# Side chains at a nanobody's interface with a DUF3224 protein

The starting design is a 116-residue nanobody that sits across the strands and neighbouring loops of its target, a DUF3224 domain-containing protein. The structures and binding effects described here all come from computation rather than experiment.

Target sequence: MHAKSTFTVADYTPTENPGQVGDLPMIDTAASAGLAYLTKTFTGELSGRSVTWFLGALNQQTGAGSYVALEAISGEICGRSGTFNVVHGASTHGADRTDEHFRIVPDSGTGELVGISGTGTLSIDPDGTHHFDLDYRLPD

Starting nanobody: QLQLVESGGGLVQAGGSLRLSCTASGSTYLMGWFRQGPGKEREFVAVITVKDGKTRYVDSVKGRFTISRDNAKNTLYLQMNSLKSEDTAVYYCAADSYRLLFLFYWGKGTRVTVSS

Predicted starting complex, target first:
Amino acid sequence: MHAKSTFTVADYTPTENPGQVGDLPMIDTAASAGLAYLTKTFTGELSGRSVTWFLGALNQQTGAGSYVALEAISGEICGRSGTFNVVHGASTHGADRTDEHFRIVPDSGTGELVGISGTGTLSIDPDGTHHFDLDYRLPD
Amino acid sequence: QLQLVESGGGLVQAGGSLRLSCTASGSTYLMGWFRQGPGKEREFVAVITVKDGKTRYVDSVKGRFTISRDNAKNTLYLQMNSLKSEDTAVYYCAADSYRLLFLFYWGKGTRVTVSS
Repeated sequence: MHAKSTFTVADYTPTENPGQVGDLPMIDTAASAGLAYLTKTFTGELSGRSVTWFLGALNQQTGAGSYVALEAISGEICGRSGTFNVVHGASTHGADRTDEHFRIVPDSGTGELVGISGTGTLSIDPDGTHHFDLDYRLPD
Repeated sequence: QLQLVESGGGLVQAGGSLRLSCTASGSTYLMGWFRQGPGKEREFVAVITVKDGKTRYVDSVKGRFTISRDNAKNTLYLQMNSLKSEDTAVYYCAADSYRLLFLFYWGKGTRVTVSS
């Protein structure tokens, strides 16, 4: 089953010091780490909102970097309401999007989405429109 | 590579105003301002979503600072009013890498000094 949606981002909330975990020493690399939280609003066959935990690292001189994200989504997929998590990530060398990973977290579904599983894609059009597309399964 | 060119920093007395500018050389989804005061960690100041203009501010600047963008010029602004000595910092323009959505490029910064 497929659900196509677009999204916008709000409430972008960066953390100032993501490498500071208790008293552990920080390690400086060529690609400084960043942690942020944000919200998304989905429109389309998935409609609803998410809260996203985002962690990434970018080399500013080369434009290369990678991110991982975990999202909690509350919404409706093709008329079925509930919540679930997704995990995703990607890399860039400056102008590309590679090493993509996108998965619905196992057993994260609630409500009418209990048992949801699958994959998806996250993409951006040349005009700046963000797409969030699910390839999902439900029991039954 | 995305290029960010900042301007508008300087010396100002408390209660005064400054306007910072930042021009981006390419497409972005999010742009924002961060600052680093003497002996402090870099902190978030404000962010704007390019497409729909939604904004967010750190609480300490709400009502005093206004982030805005001229989409035709690909230029980000920060209007800073009612400046306080604690606003003294290097102010950095930031813009996302576009391809990874939320990894930021940073400008070299512009210094703002607020004197009593």

Numbering runs sequentially along each chain, without an antibody scheme. The binder's CDR3 loop lays Leu100, Leu101, Phe102 and Leu103 against the target's strands, while binder residues from Tyr29 to Arg56 hold the target's stretch from Val9 to Pro14. Each variant is compared with the parent sequence, the best design up to that point.

## The Val9 strand, His130 and nearby loops

With p.Arg56Tyr, the nanobody is expected to be a weaker binder. Arginine lies against the target's Asp11 and hydrogen-bonds to its Thr13. The tyrosine cannot be placed reliably, so the loss of those contacts is only a plausible cause.

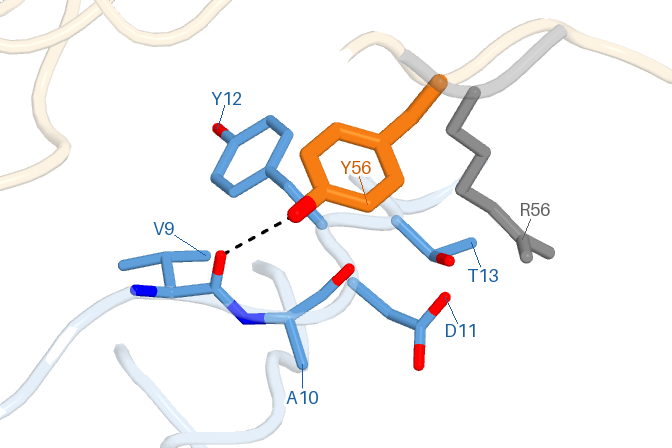
Close-up of p.Arg56Tyr, with the old side chain gray, the new one orange and target residues Val9 to Thr13 blue. In every panel, a dashed line is a polar contact in that particular model; the text follows the consensus of the predictions, so the two can differ.

The replacement p.Leu101Trp leaves predicted affinity about the same. Leucine touches the target's Leu122, Ile124 and His130, and tryptophan keeps these while also reaching its Arg97. There appears to be room for a large ring but little reward for one, and the parent sequence keeps leucine.

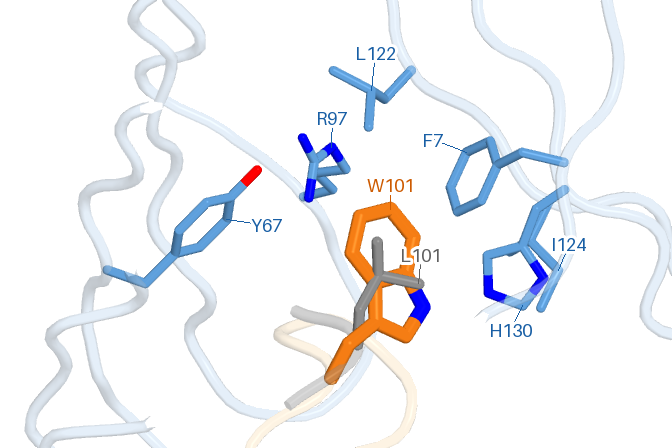
The replacement p.Leu101Trp among target residues Arg97, Leu122, Ile124 and His130.

For p.Thr49Gln, little change in binding is expected. Both side chains hydrogen-bond to the backbone of the target's Val9, and glutamine also rests against that residue. Elsewhere, binder Leu101 loses touch with target Leu122 and His130, so gains and losses may cancel. Threonine stays.

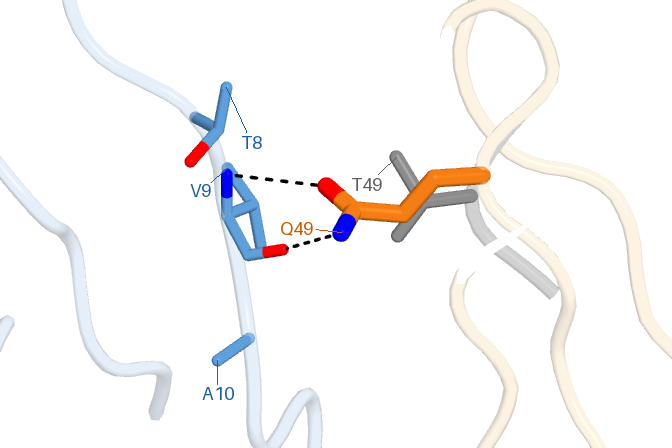
The site of p.Thr49Gln beside target Thr8, Val9 and Ala10.

The combination p.Lys51Arg + p.Arg99Gln + p.Tyr105Phe is expected to enhance affinity. Binder Arg51 keeps lysine's hydrogen bond to target Thr129, adds one to the backbone of neighbouring Gly128 and lies against both, as suits a broad, flat group rich in donors. Binder Gln99 gives up a hydrogen bond to the target's Ala95 backbone, but touches its Ala95 and Asp96 and keeps a backbone bond to its Arg97. Binder Phe105 meets target Leu58, Gln60 and Gly63 just as tyrosine does. The credit cannot be divided here, and all three replacements enter the parent sequence.

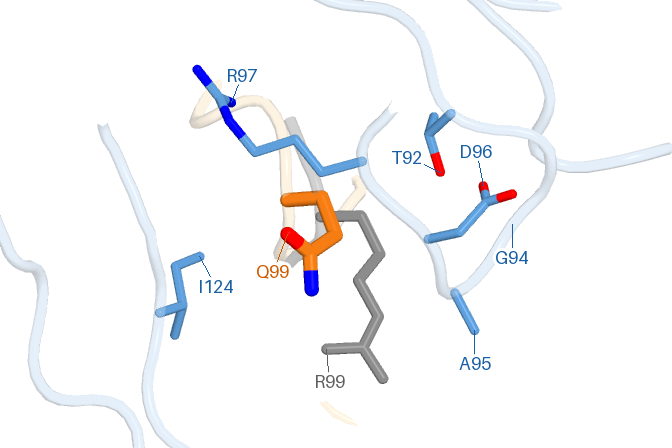
The replacement p.Arg99Gln with target Thr92, Ala95, Asp96 and Arg97.

## Along Val9 to Thr13 and across to Tyr67

The p.Tyr29Gly variant is a poorer predicted binder. The tyrosine ring spans the target's Val9 and His130, whereas glycine only grazes its Ile124, Gly128 and His130. Binder Arg56 also loses its hydrogen bond to target Thr13. Removing the ring probably loosens this side of the interface.

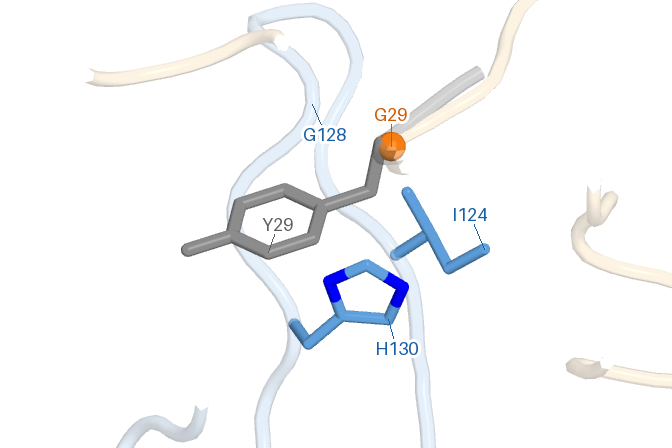
The replacement p.Tyr29Gly near target Ile124, Gly128 and His130, with the old binder overlaid on the new pose.

Made in the current parent sequence, p.Arg56Tyr is expected to reduce affinity sharply. Tyrosine settles against the target's Ala10 and Asp11, losing arginine's contact and hydrogen bond with target Thr13. Binder Gln1 also lets go of target Gln61 and Thr62. Both tests at this position suggest that a rigid, neutral ring substitutes poorly for a flexible, positive donor beside an aspartate.

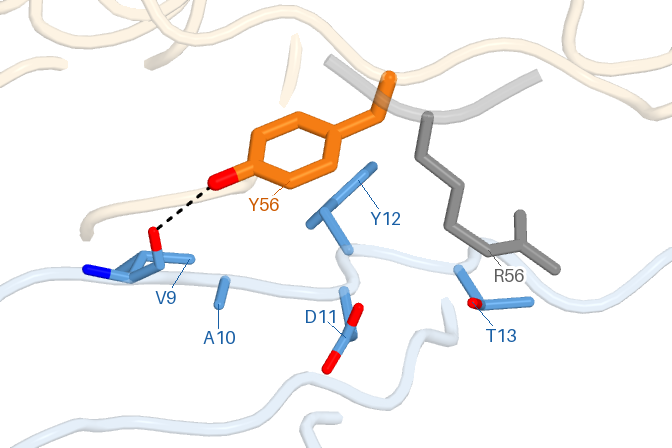
The replacement p.Arg56Tyr alongside target Ala10, Asp11 and Thr13.

In CDR3, p.Leu100Tyr is expected to hurt. Leucine covers adjacent target strands, from Gly65 to Tyr67 and from Ala90 to Thr92. Tyrosine gains hydrogen bonds to the backbone of target Ser91 and Thr92 but no longer meets Gly65, Ser66 or Ala90 on those strands. A close aliphatic fit seems to matter more than the added bonds, and the parent sequence is unchanged.

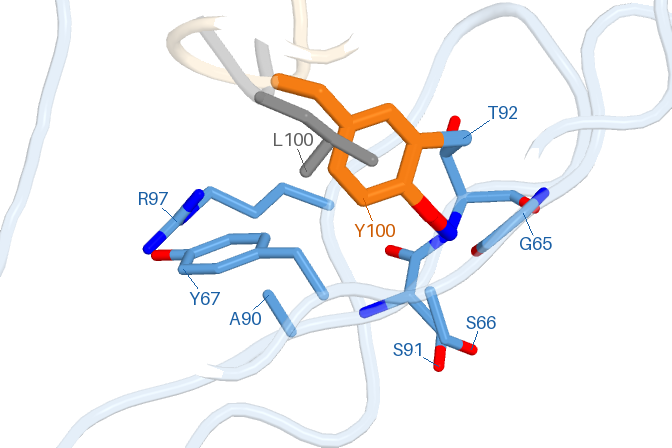
The site of p.Leu100Tyr with target Gly65 to Tyr67 and Ala90 to Thr92.

The variant carrying p.Lys54Asn is expected to be a stronger binder. Lysine hardly engages the target's Thr8, Val9 and Ala10, while asparagine hydrogen-bonds to the backbone of that Val9. A short amide is a natural partner for exposed backbone and probably costs less to hold still than a long lysine. Asn54 is carried forward.

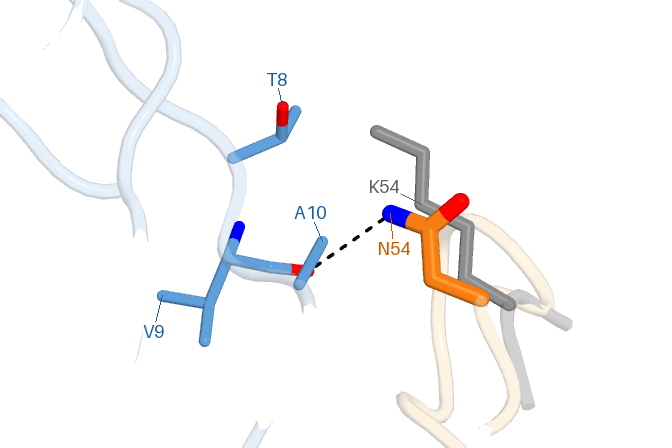
The replacement p.Lys54Asn next to target Thr8, Val9 and Ala10.

With binder Asn54 present, p.Tyr29Gly makes little difference to predicted binding. The ring's contacts with target Val9 and His130 vanish, and glycine finds no lasting partner, though binder Phe102 now touches target Val9. Since the same replacement is unfavourable without Asn54, the asparagine's hold on this strand may make the ring less necessary. The parent sequence retains tyrosine.

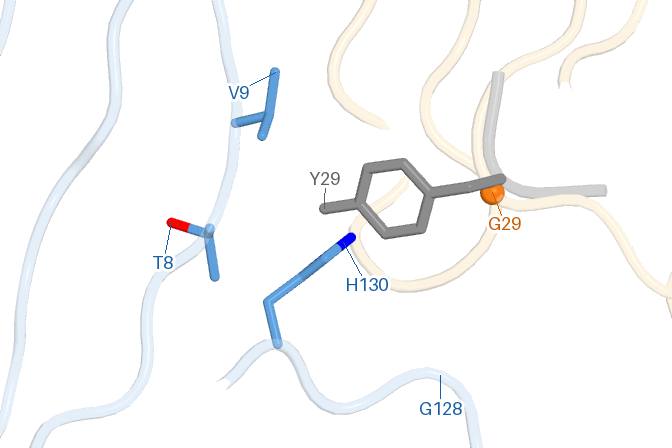
The site of p.Tyr29Gly with target Thr8, Val9, Gly128 and His130.

## CDR3 on the face of the sheet

The replacement p.Tyr98Ile is expected neither to help nor to hurt appreciably. Tyrosine leans on the target's Ile124, which isoleucine only brushes. Binder Leu101 picks up contact with that same residue, perhaps compensating. The replacement is not kept.

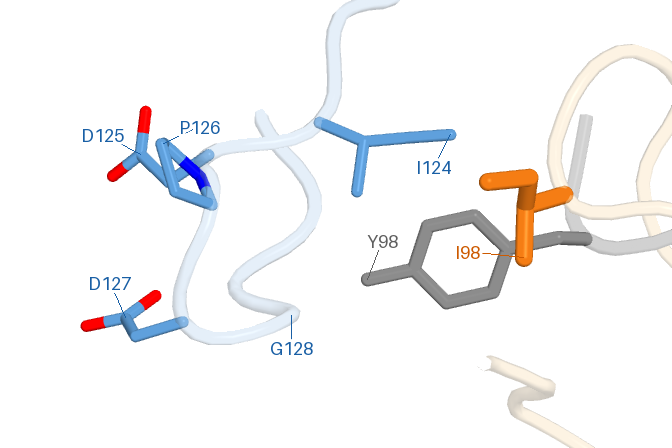
The replacement p.Tyr98Ile beside the target segment from Ile124 to Gly128.

With p.Leu100Lys, the nanobody is a much poorer predicted binder. Leucine in this parent sequence sits against target Ser66, Tyr67 and Thr92, while lysine makes only glancing contact with the last of these. Hydrogen bonds from binder Asn54 and Gln99 disappear too. A charged tip is probably costly to bury here, and the disturbance seems to spread.

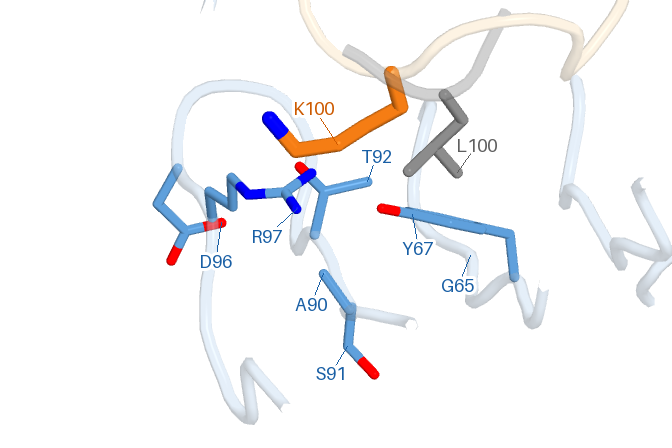
The site of p.Leu100Lys among target Tyr67, Thr92, Asp96 and Arg97.

The reversion p.Phe105Tyr leaves expected affinity essentially level. Either ring contacts the target's Leu58, Gln60 and Gly63, so the hydroxyl appears unimportant. This hints that the earlier triple replacement owes its gain to binder position 51, 99 or both. Phenylalanine remains.

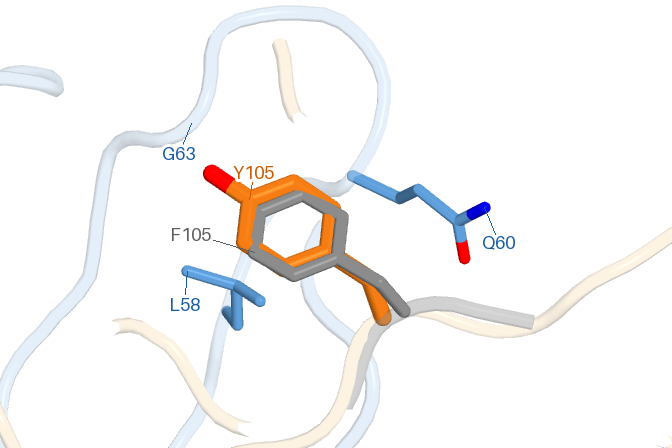
The replacement p.Phe105Tyr with target Leu58, Gln60 and Gly63.

The replacement p.Leu100Ile is expected to help. Isoleucine keeps leucine's contacts with target Tyr67 and Thr92 and trades the target's Ser66 for its Ser91. Farther away, binder Arg51 forms a salt bridge with target Asp127. The two side chains are equal in size and similarly nonpolar, so the benefit may come from branching that seats the loop differently. Ile100 joins the parent sequence.

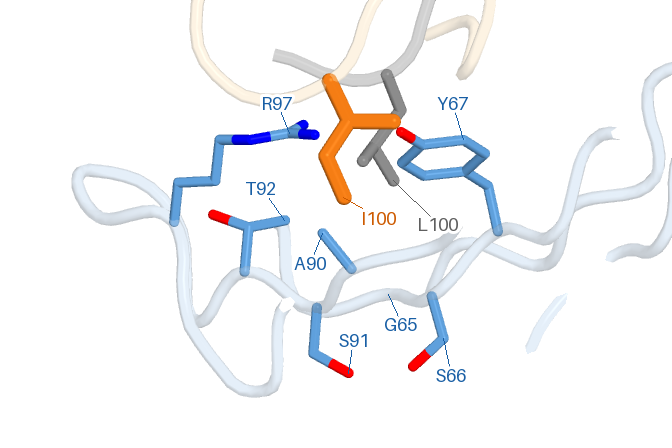
The replacement p.Leu100Ile amid target Ser66, Tyr67, Ser91 and Thr92.

The variant p.Tyr98Val + p.Ile100Thr + p.Leu103Tyr is expected to be a far weaker binder. In the parent sequence, Tyr98 meets target Ile124 and Gly128, Ile100 occupies the patch by target Tyr67, and Leu103 covers target Phe54, Gly56 to Leu58, and Gly65. None of the new residues can be positioned with confidence, so contacts cannot explain the result or single out a culprit. All three are left behind.

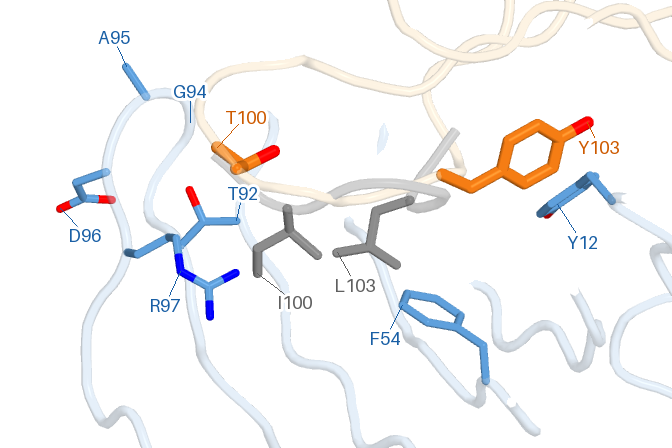
The replacements p.Leu103Tyr and p.Ile100Thr with target Tyr12, Phe54, Thr92 and Gly94 to Arg97.

Introducing p.Leu101Asn gives a better predicted binder. Leucine here touches the target's Phe7 and His130, whereas asparagine hydrogen-bonds to that histidine. Nearby, binder Tyr98, Gln99 and Ile100 gain contacts with target Pro126, Thr92 and Ser66, respectively. Given the earlier indifference to tryptophan, this site seems to reward a polar partner for the histidine more than extra bulk. Asn101 is kept.

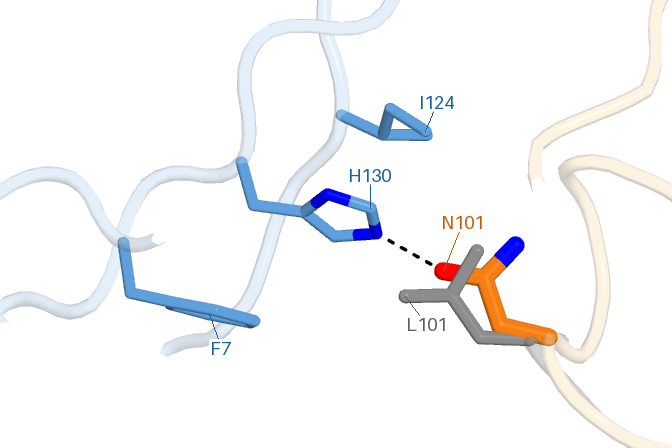
The replacement p.Leu101Asn near target Phe7, Ile124 and His130.

## The interface as a whole

The best design overall carries p.Lys51Arg + p.Lys54Asn + p.Arg99Gln + p.Leu100Ile + p.Leu101Asn + p.Tyr105Phe. It is expected to be a far stronger binder than the starting nanobody, and its interface is modelled with confidence.

Its sequence: QLQLVESGGGLVQAGGSLRLSCTASGSTYLMGWFRQGPGKEREFVAVITVRDGNTRYVDSVKGRFTISRDNAKNTLYLQMNSLKSEDTAVYYCAADSYQINFLFFWGKGTRVTVSS

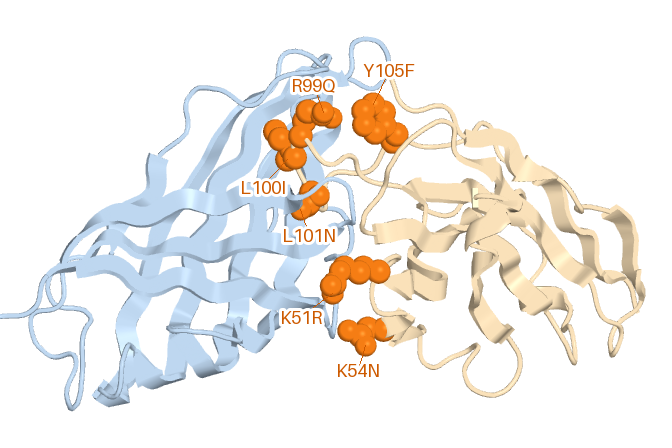
The whole complex, with the target pale blue, the binder pale orange and side chains that differ from the start as orange spheres.

The predictions favour a nonpolar CDR3 core on this target's strands. Binder position 100 does best with isoleucine, against target Tyr67, Ser91 and Thr92. Beside it, binder Phe102 and Leu103 cover the surface around target Phe54, and other hydrophobic binder residues hold target Tyr12 and Pro14, although none of these is tested alone.

Around that core, the predictions favour well-placed hydrogen bonds: binder Asn54 to the target's Val9 backbone, Arg56 to its Thr13, and Asn101 to its His130. Binder Arg51 and Gln99 fit this pattern but are supported only as part of a combination. Binder positions 49, 98 and 105 tolerate the single replacements tried, and the ring at 29 looks dispensable only with Asn54 present. The choices to avoid in the binder are tyrosine at 56, tyrosine or especially lysine at 100, and Val98, Thr100 and Tyr103 together.